Scientist: The target is S-adenosyl-L-homocysteine hydrolase from Erythrobacteraceae: MKQNGWVAAALSVAALVAPVKAQAAPGDDAEKVRRLDIMLMVSALRCRNTADGFQDDYNRFSSEHLNELNASAGTLKRSLEARYGAAGAKRELDRMSVSMANAYGQGHPWLGCHELKEATQGLAGNHAPGALLSAAEELLGDSGRSSLVAGY

The starting nanobody, numbered sequentially rather than by an antibody scheme, is: QVQLVESGGGLVQAGDSLRLSCAASGLINSLAVMGWFRQAPGREREFVASIFLSSGKTYGTDSVKGRFAISRDNAKNTMYLQMNSLKPEDTAVYYCAASRTPGGSGEIDYWGQGTQVTVSS

Backbone model:
Amino acid sequence: MKQNGWVAAALSVAALVAPVKAQAAPGDDAEKVRRLDIMLMVSALRCRNTADGFQDDYNRFSSEHLNELNASAGTLKRSLEARYGAAGAKRELDRMSVSMANAYGQGHPWLGCHELKEATQGLAGNHAPGALLSAAEELLGDSGRSSLVAGY
Amino acid sequence: QVQLVESGGGLVQAGDSLRLSCAASGLINSLAVMGWFRQAPGREREFVASIFLSSGKTYGTDSVKGRFAISRDNAKNTMYLQMNSLKPEDTAVYYCAASRTPGGSGEIDYWGQGTQVTVSS
Repeated sequence: MKQNGWVAAALSVAALVAPVKAQAAPGDDAEKVRRLDIMLMVSALRCRNTADGFQDDYNRFSSEHLNELNASAGTLKRSLEARYGAAGAKRELDRMSVSMANAYGQGHPWLGCHELKEATQGLAGNHAPGALLSAAEELLGDSGRSSLVAGY
Repeated sequence: QVQLVESGGGLVQAGDSLRLSCAASGLINSLAVMGWFRQAPGREREFVASIFLSSGKTYGTDSVKGRFAISRDNAKNTMYLQMNSLKPEDTAVYYCAASRTPGGSGEIDYWGQGTQVTVSS
């Protein structure tokens, strides 16, 4: 007598593990967008007295994306609160801000003030879904290798 | 893990062209950005041009815009810097560089040994 097909189907499902990319947690995407915002903000400040000052372009970028930037900051904060508690989240966010300011004190390693101005102008007018996340991934890379858990 | 080897430097006259090459080998699939930096005698190393490997977008510093072009041949894993209308102020050691994280809060991950470009007046 053959076994019923339900037993075979259950075993087959367990054996069909396809390779998948690790799924990004919502806090990881929020951290990327937050890091992009901080990098552009710090860079706009650093470049303000050069021929390629872009403070007005950063202000427009921030204004045009205010809801997404605020949502990302909030998601990151909640993610850190779940992990470290409220006081711990504040410490980690302050540490990130200091780390980003220190890292970009001499400017972006691959982009000068002119290039950062052009990127900021382009982002300010780009409302395509995921535009900020894509820009963060391109300009700053995968935050998983330099996550807030690892510190600097 | 990644090796970068520059070639194509040399001595040229003002107004001439040169093409620098940077061959990449090793774990090159981990790279996100490649580019060129230069260091003239007595000056700090400065950014020249970059190419972001996912998008193919390129950037170049103002002093070289319109004269230099960065490109990449993915099949050969080679990045190029085409340098036209060379000026004596372009005289420097040119370094190929690459990173796994393009903007990152860290150092550039990989450097070549450098190739000398000398532009006589």

Colleague: All structures and outcomes here are computed predictions, untested by experiment.

Scientist: Does the A97S mutant bind more poorly than the starting nanobody?

Colleague: Yes, it is predicted to, so the start remains the baseline. A97, in the binder's CDR3 loop, rests against target W110, and with serine no reliable pose emerges. A hydroxyl may be unwelcome beside that largely nonpolar ring.

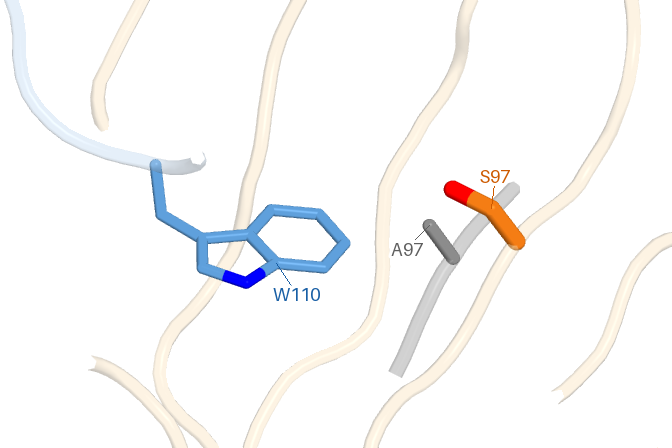
A97S beside target W110, with the old side chain gray, the new one orange and target residues blue. Only one of the repeated predictions is pictured each time, with dashes for its possible hydrogen bonds; the text follows the consensus of the predictions, so the two can differ.

Scientist: I only have budget for mutants that improve binding. Does S54K qualify?

Colleague: It qualifies; predicted binding goes up, and K54 joins the baseline. Neither residue at this CDR2 position touches the target steadily, and binder F52 loses its contact with target L139, so the contacts don't explain the gain.

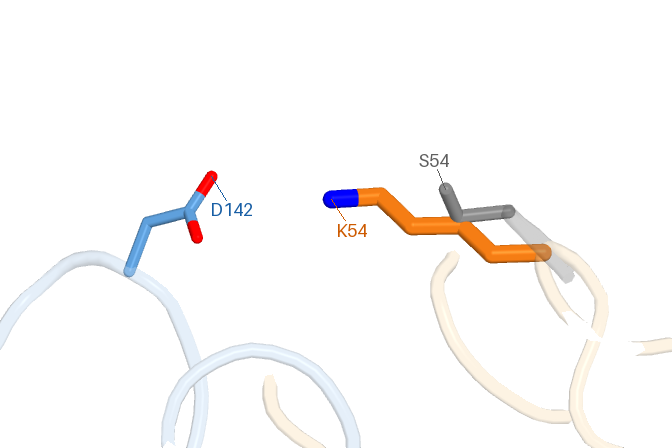
S54K shown with target D142.

Scientist: Do V33I and S50D together bring about stronger binding than the baseline's?

Colleague: No, predicted binding weakens greatly. Binder V33, in CDR1, and S50, in CDR2, both touch target W110, and S50 hydrogen-bonds to its backbone. The mutant cannot be placed reliably. Crowding or a buried charge could be responsible, but the changes aren't separated.

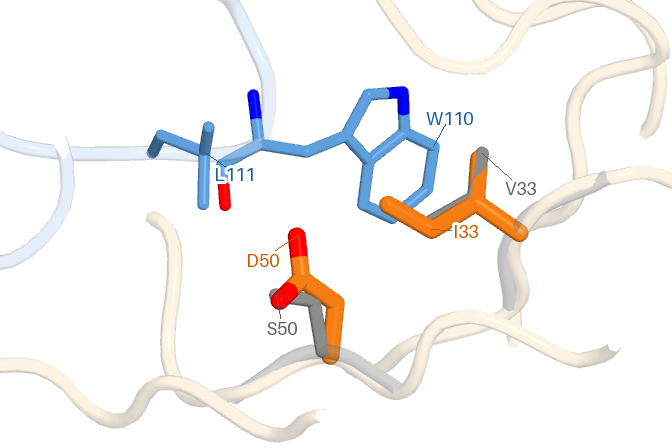
S50D and V33I laid onto the earlier pose, with target W110 and L111.

Scientist: Does K57S with P102S render the binder less effective?

Colleague: Yes, less effective in the prediction. Binder K57 has no stable contact in this baseline, whereas P102, in CDR3, lies against target L139, L140 and G141. Losing the proline seems the likelier cause, though the mutant's pose is uncertain and both changes could matter.

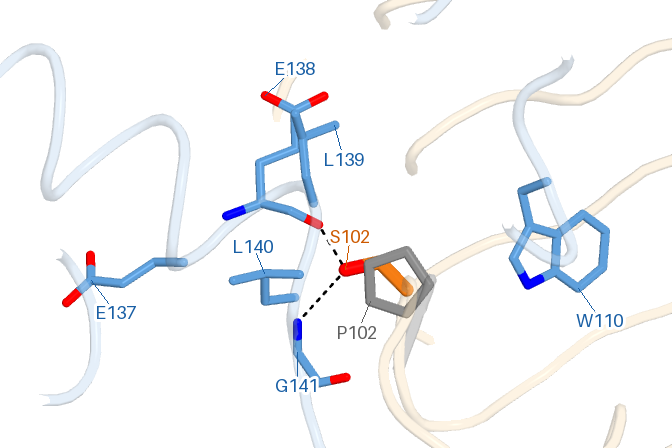
P102S with target W110 and E137 through G141.

Scientist: What is the expected affinity change for S50T with G104P?

Colleague: A predicted increase, and both enter the baseline. T50 gives up serine's hydrogen bond and only grazes target W110 and L111. Binder G104 hardly reaches the target, but proline settles against target Y104, H108 and L140. Binder F47, F52 and Y59 also gain contacts with target E115, L139 and A119, respectively. Proline plausibly adds nonpolar surface and stiffens CDR3, but this pair alone can't assign credit.

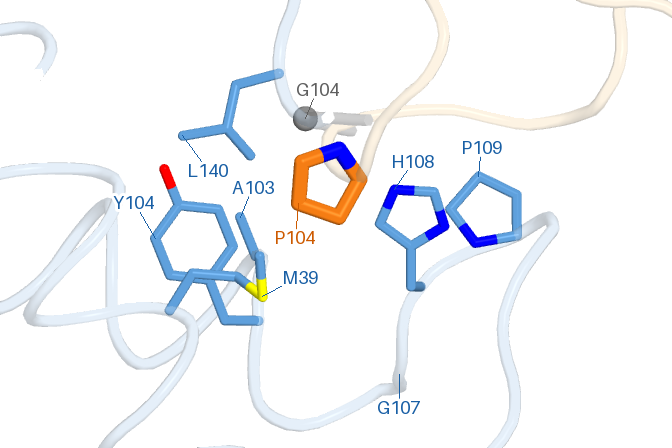
G104P with target residues including Y104, H108, P109 and L140.

Scientist: How should Y59H with P102L rank against the baseline?

Colleague: Far below it in predicted binding. Binder Y59, in CDR2, covers target L111, E115 and A119, while P102 fits against target E138 through G141. The mutant has no dependable pose; either the smaller, more polar histidine or the loss of proline's rigidity might disturb the fit.

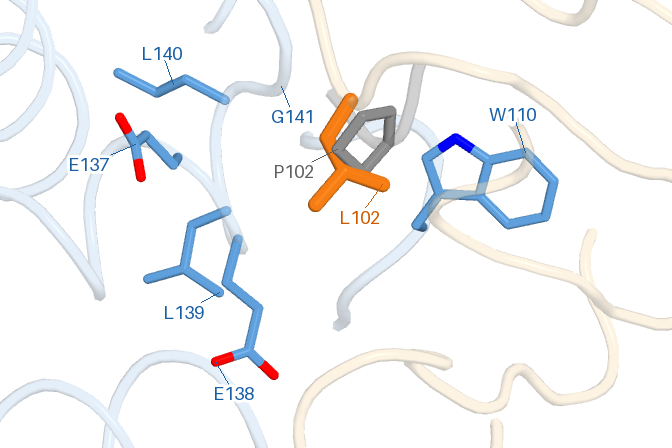
P102L with target W110 and E137 through G141.

Scientist: Would you say Y59L alone binds more poorly than the baseline?

Colleague: Yes, much more poorly, by the prediction. No convincing pose remains. Leucine is hydrophobic, but probably can't reproduce tyrosine's reach and flat face across target L111 and the helix carrying E115 and A119.

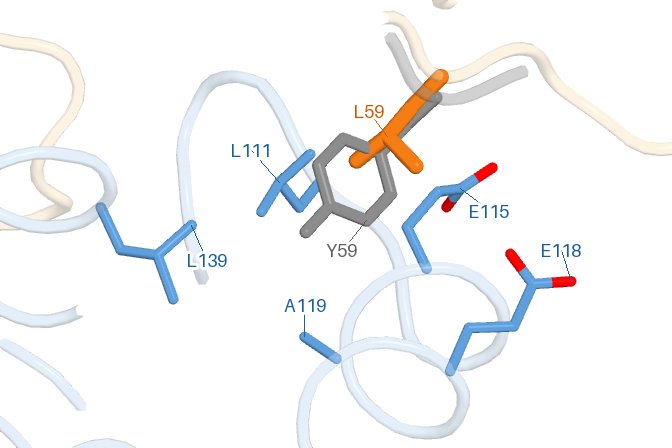
Y59L with target L111, E115, E118, A119 and L139.

Scientist: Does S105P earn a place in my budget?

Colleague: It does; predicted binding rises sharply, making this the baseline. Binder S105 has no lasting contact, and proline merely brushes target A103, but neighboring binder P104 now also meets target P109. With so little new contact, I suspect the consecutive prolines hold CDR3 in a shape that fits.

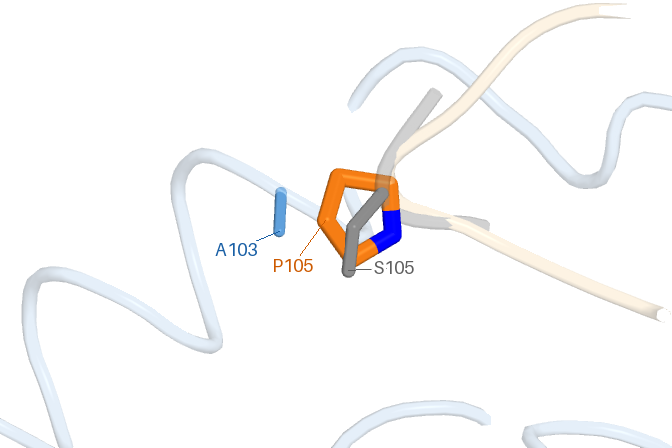
S105P beside target A103.

Scientist: Does F52Y produce stronger binding?

Colleague: No, modelled binding weakens. Binder F52 sits against target L111, E138 and L139; tyrosine keeps E138 and L139 but loses L111. Accommodating the hydroxyl may nudge the ring away from that leucine.

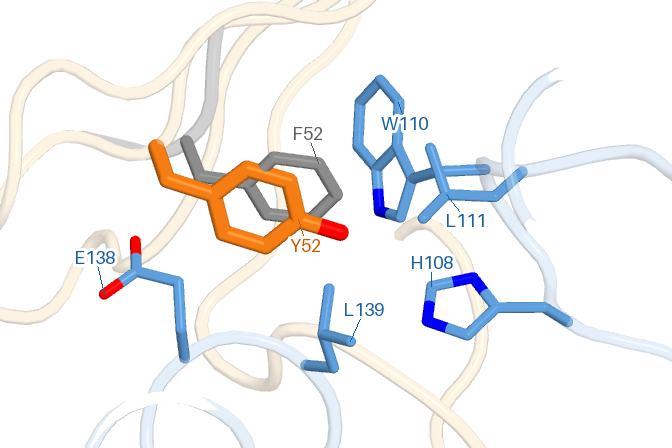
F52Y with target H108, W110, L111, E138 and L139.

Scientist: Do V33W and P105F make the binder less effective?

Colleague: Yes, far less, according to the prediction. Binder V33 touches target W110, P105 skims target A103, and the mutant finds no trustworthy pose. Tryptophan could crowd the space for W110, and phenylalanine could loosen CDR3; their shares are unknown.

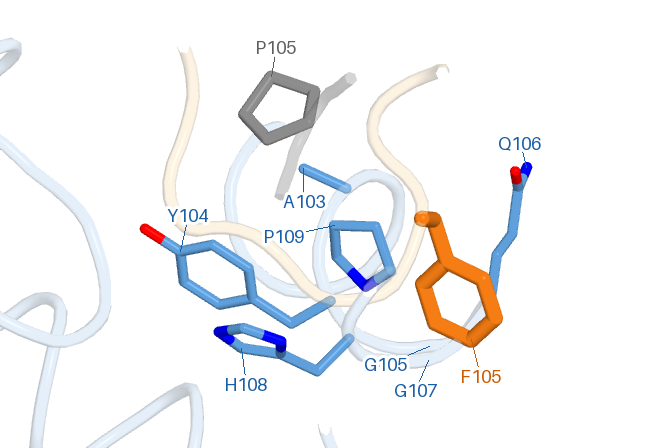
P105F laid onto the earlier pose, with target A103 through P109.

Scientist: What should I expect for affinity from T58I with P104G?

Colleague: A large predicted decrease. Binder position 58 has no steady contact either way. P104 nestles against target Y104, H108, P109 and L140, whereas glycine only grazes Y104 and P109. Binder P102 also loses its backbone hydrogen bond to target H108. That points toward the missing proline, without clearing T58I.

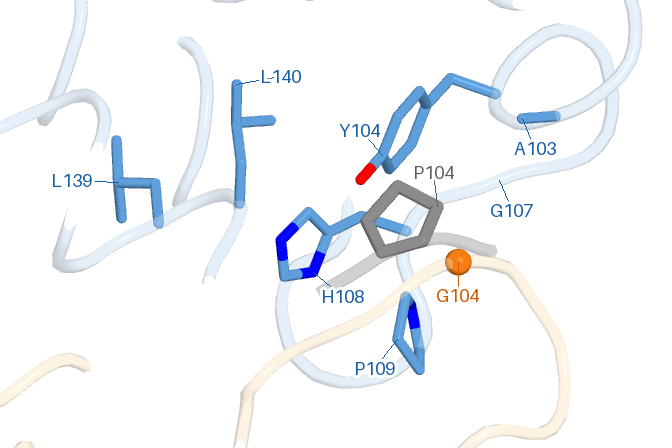
P104G with target residues including Y104, H108, P109 and L140.

Scientist: Where does S99L rank against the baseline?

Colleague: Far below, in modelled binding. Binder S99 is another small residue against target W110, and with leucine the placement becomes unreliable. There is probably too little room, however well leucine's chemistry might suit a tryptophan.

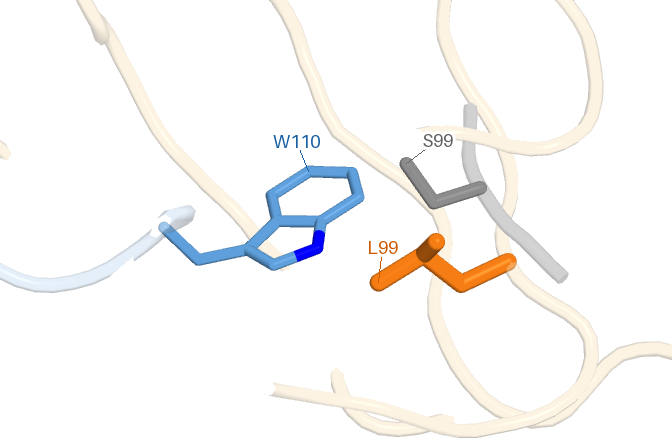
S99L beside target W110.

Scientist: In your opinion, does F52W with A98L bind more poorly?

Colleague: Yes, the predicted loss is large. Binder F52 contacts target L111, E138 and L139, while A98 lightly touches target W110. Both changes add bulk, so crowding is plausible, but there is no credible mutant pose to show where.

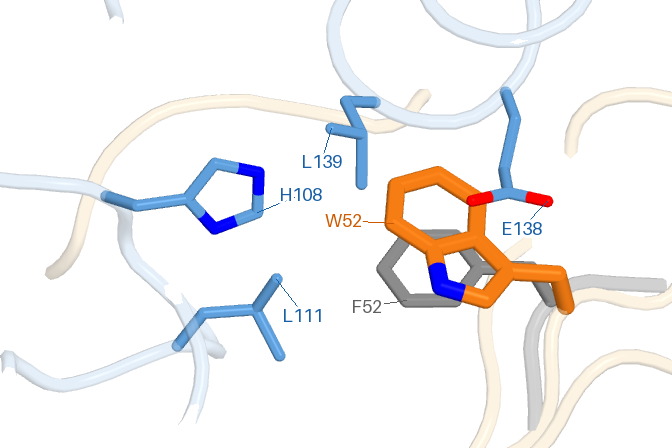
F52W laid onto the earlier pose, with target H108, L111, E138 and L139.

Scientist: Does S55T with G103T qualify as an improvement?

Colleague: It doesn't; predicted binding falls steeply. T55 preserves serine's hydrogen bond to target E138. Binder G103 bonds backbone to backbone with target L139, whereas threonine touches L140 and bonds to its backbone instead. Binder T50 and T61 gain hydrogen bonds to target W110 and E115, but P102 loses its bond to target H108 and its contact with E138. Glycine may permit a loop shape that threonine disfavors, though neither change is isolated.

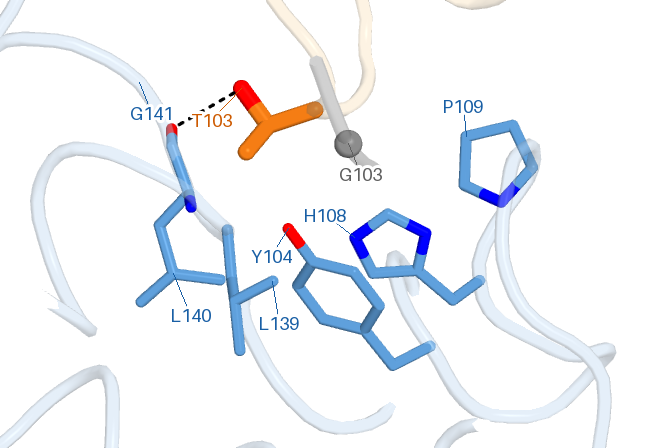
G103T with target Y104, H108, P109 and L139 through G141.

Scientist: Does P104R strengthen binding?

Colleague: No, it is predicted to weaken it greatly. Proline's snug fit gives way to glancing contacts with target Y104, P109, G151 and Y152, and binder P102 again loses its bond to target H108. Binder K57 gains a salt bridge to target E138, and G103 and P105 engage target Y104, without compensating. This single change shows that the prediction depends on P104, probably for its compact, rigid ring.

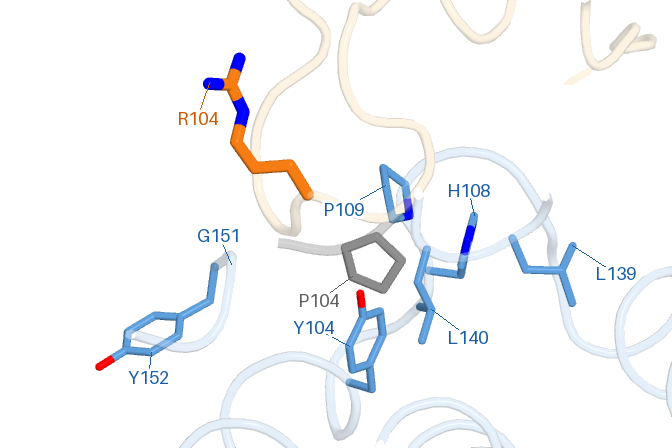
P104R with target residues including Y104, H108, P109, G151 and Y152.

Scientist: Does P102W leave the binder less effective?

Colleague: Yes, much less effective, as modelled. The pose shifts: tryptophan lies against target R145 and makes a backbone hydrogen bond with G141, abandoning proline's hold on H108 and E138 through L140. Binder Y59 loses target A119, and binder P104 loses target Y104 and H108. The large ring seems to fit only by displacing the binder.

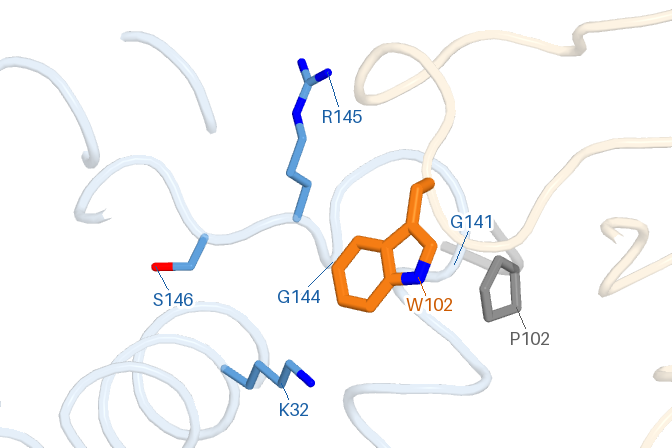
P102W, with the old binder laid onto the new pose, beside target K32, G141, G144, R145 and S146.

Scientist: What affinity change is expected for Y59N?

Colleague: A large computed decrease. Tyrosine's spread across target L111, E115 and A119 gives way to an uncertain pose. Polar asparagine fares badly just as nonpolar leucine does, suggesting that size and shape matter here.

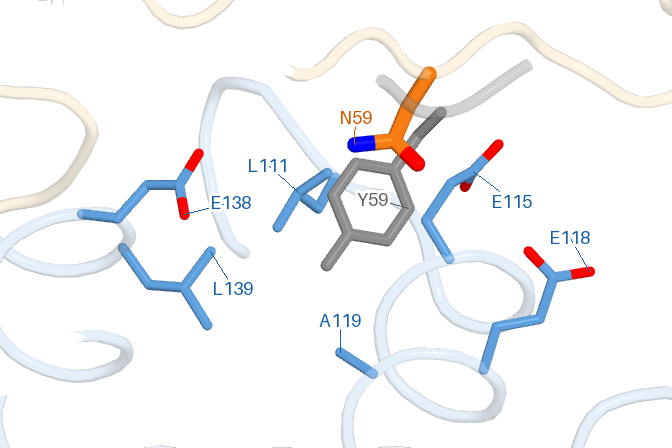
Y59N with target residues including L111, E115 and A119.

Scientist: How does F52W with Y59W rank against the baseline?

Colleague: Far below it in predicted affinity. Binder W52 keeps target L111 and E138, adds H108 and a hydrogen bond to E138's backbone, and loses L139. Binder W59 keeps target L111 and A119 but trades E115 for L139. Binder D62 and S99 gain hydrogen bonds to target H114 and W110, while binder P102 loses target L139. These contacts don't readily explain so large a drop; the bigger rings may strain the fit.

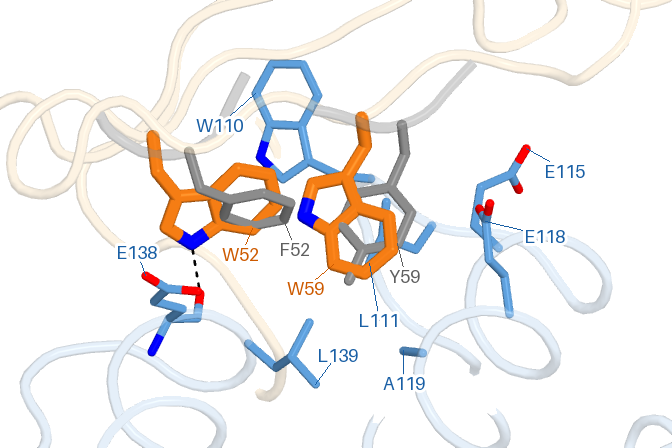
F52W and Y59W with target residues including L111, E115, A119, E138 and L139.

Scientist: Which design comes out best overall?

Colleague: The one carrying S50T, S54K, G104P and S105P. It is predicted to bind far better than the start, with a confidently modelled interface: QVQLVESGGGLVQAGDSLRLSCAASGLINSLAVMGWFRQAPGREREFVATIFLKSGKTYGTDSVKGRFAISRDNAKNTMYLQMNSLKPEDTAVYYCAASRTPGPPGEIDYWGQGTQVTVSS

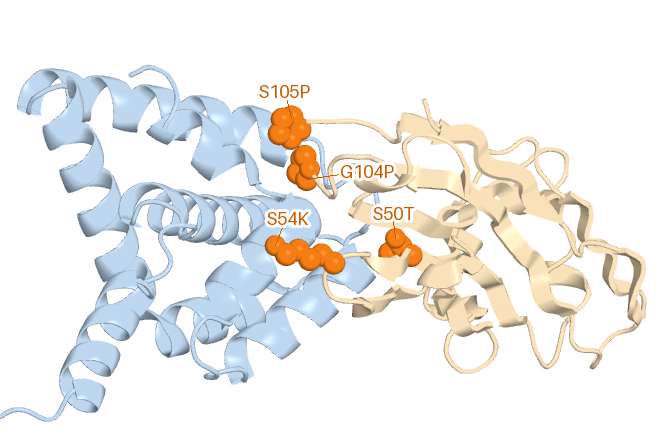
The final complex, with the target pale blue, the binder pale orange and side chains differing from the start as orange spheres.

Scientist: So what does this target want from a binder?

Colleague: The predictions favor a close-fitting pocket for target W110, lined by binder V33, F37, F47, A97, S99 and I108, with position 97 nonpolar and 99 small. Beside it, they favor phenylalanine at binder 52 against target L111, E138 and L139, and tyrosine at 59 across target L111, E115 and A119, while binder S55 hydrogen-bonds to target E138.

In CDR3 they favor P102, G103, P104 and P105, a compact and presumably stiff stretch that meets target Y104, H108, P109 and E138 through G141 using proline rings and backbone hydrogen bonds. Binder K54 is also favored, for no evident contact reason.

They disfavor extra bulk around target W110, replacing binder P102 or P104, and every substitute tried for F52 or Y59, although some appear only in paired changes. New hydrogen bonds or a salt bridge elsewhere do not rescue predicted binding when the CDR3 fit is disturbed.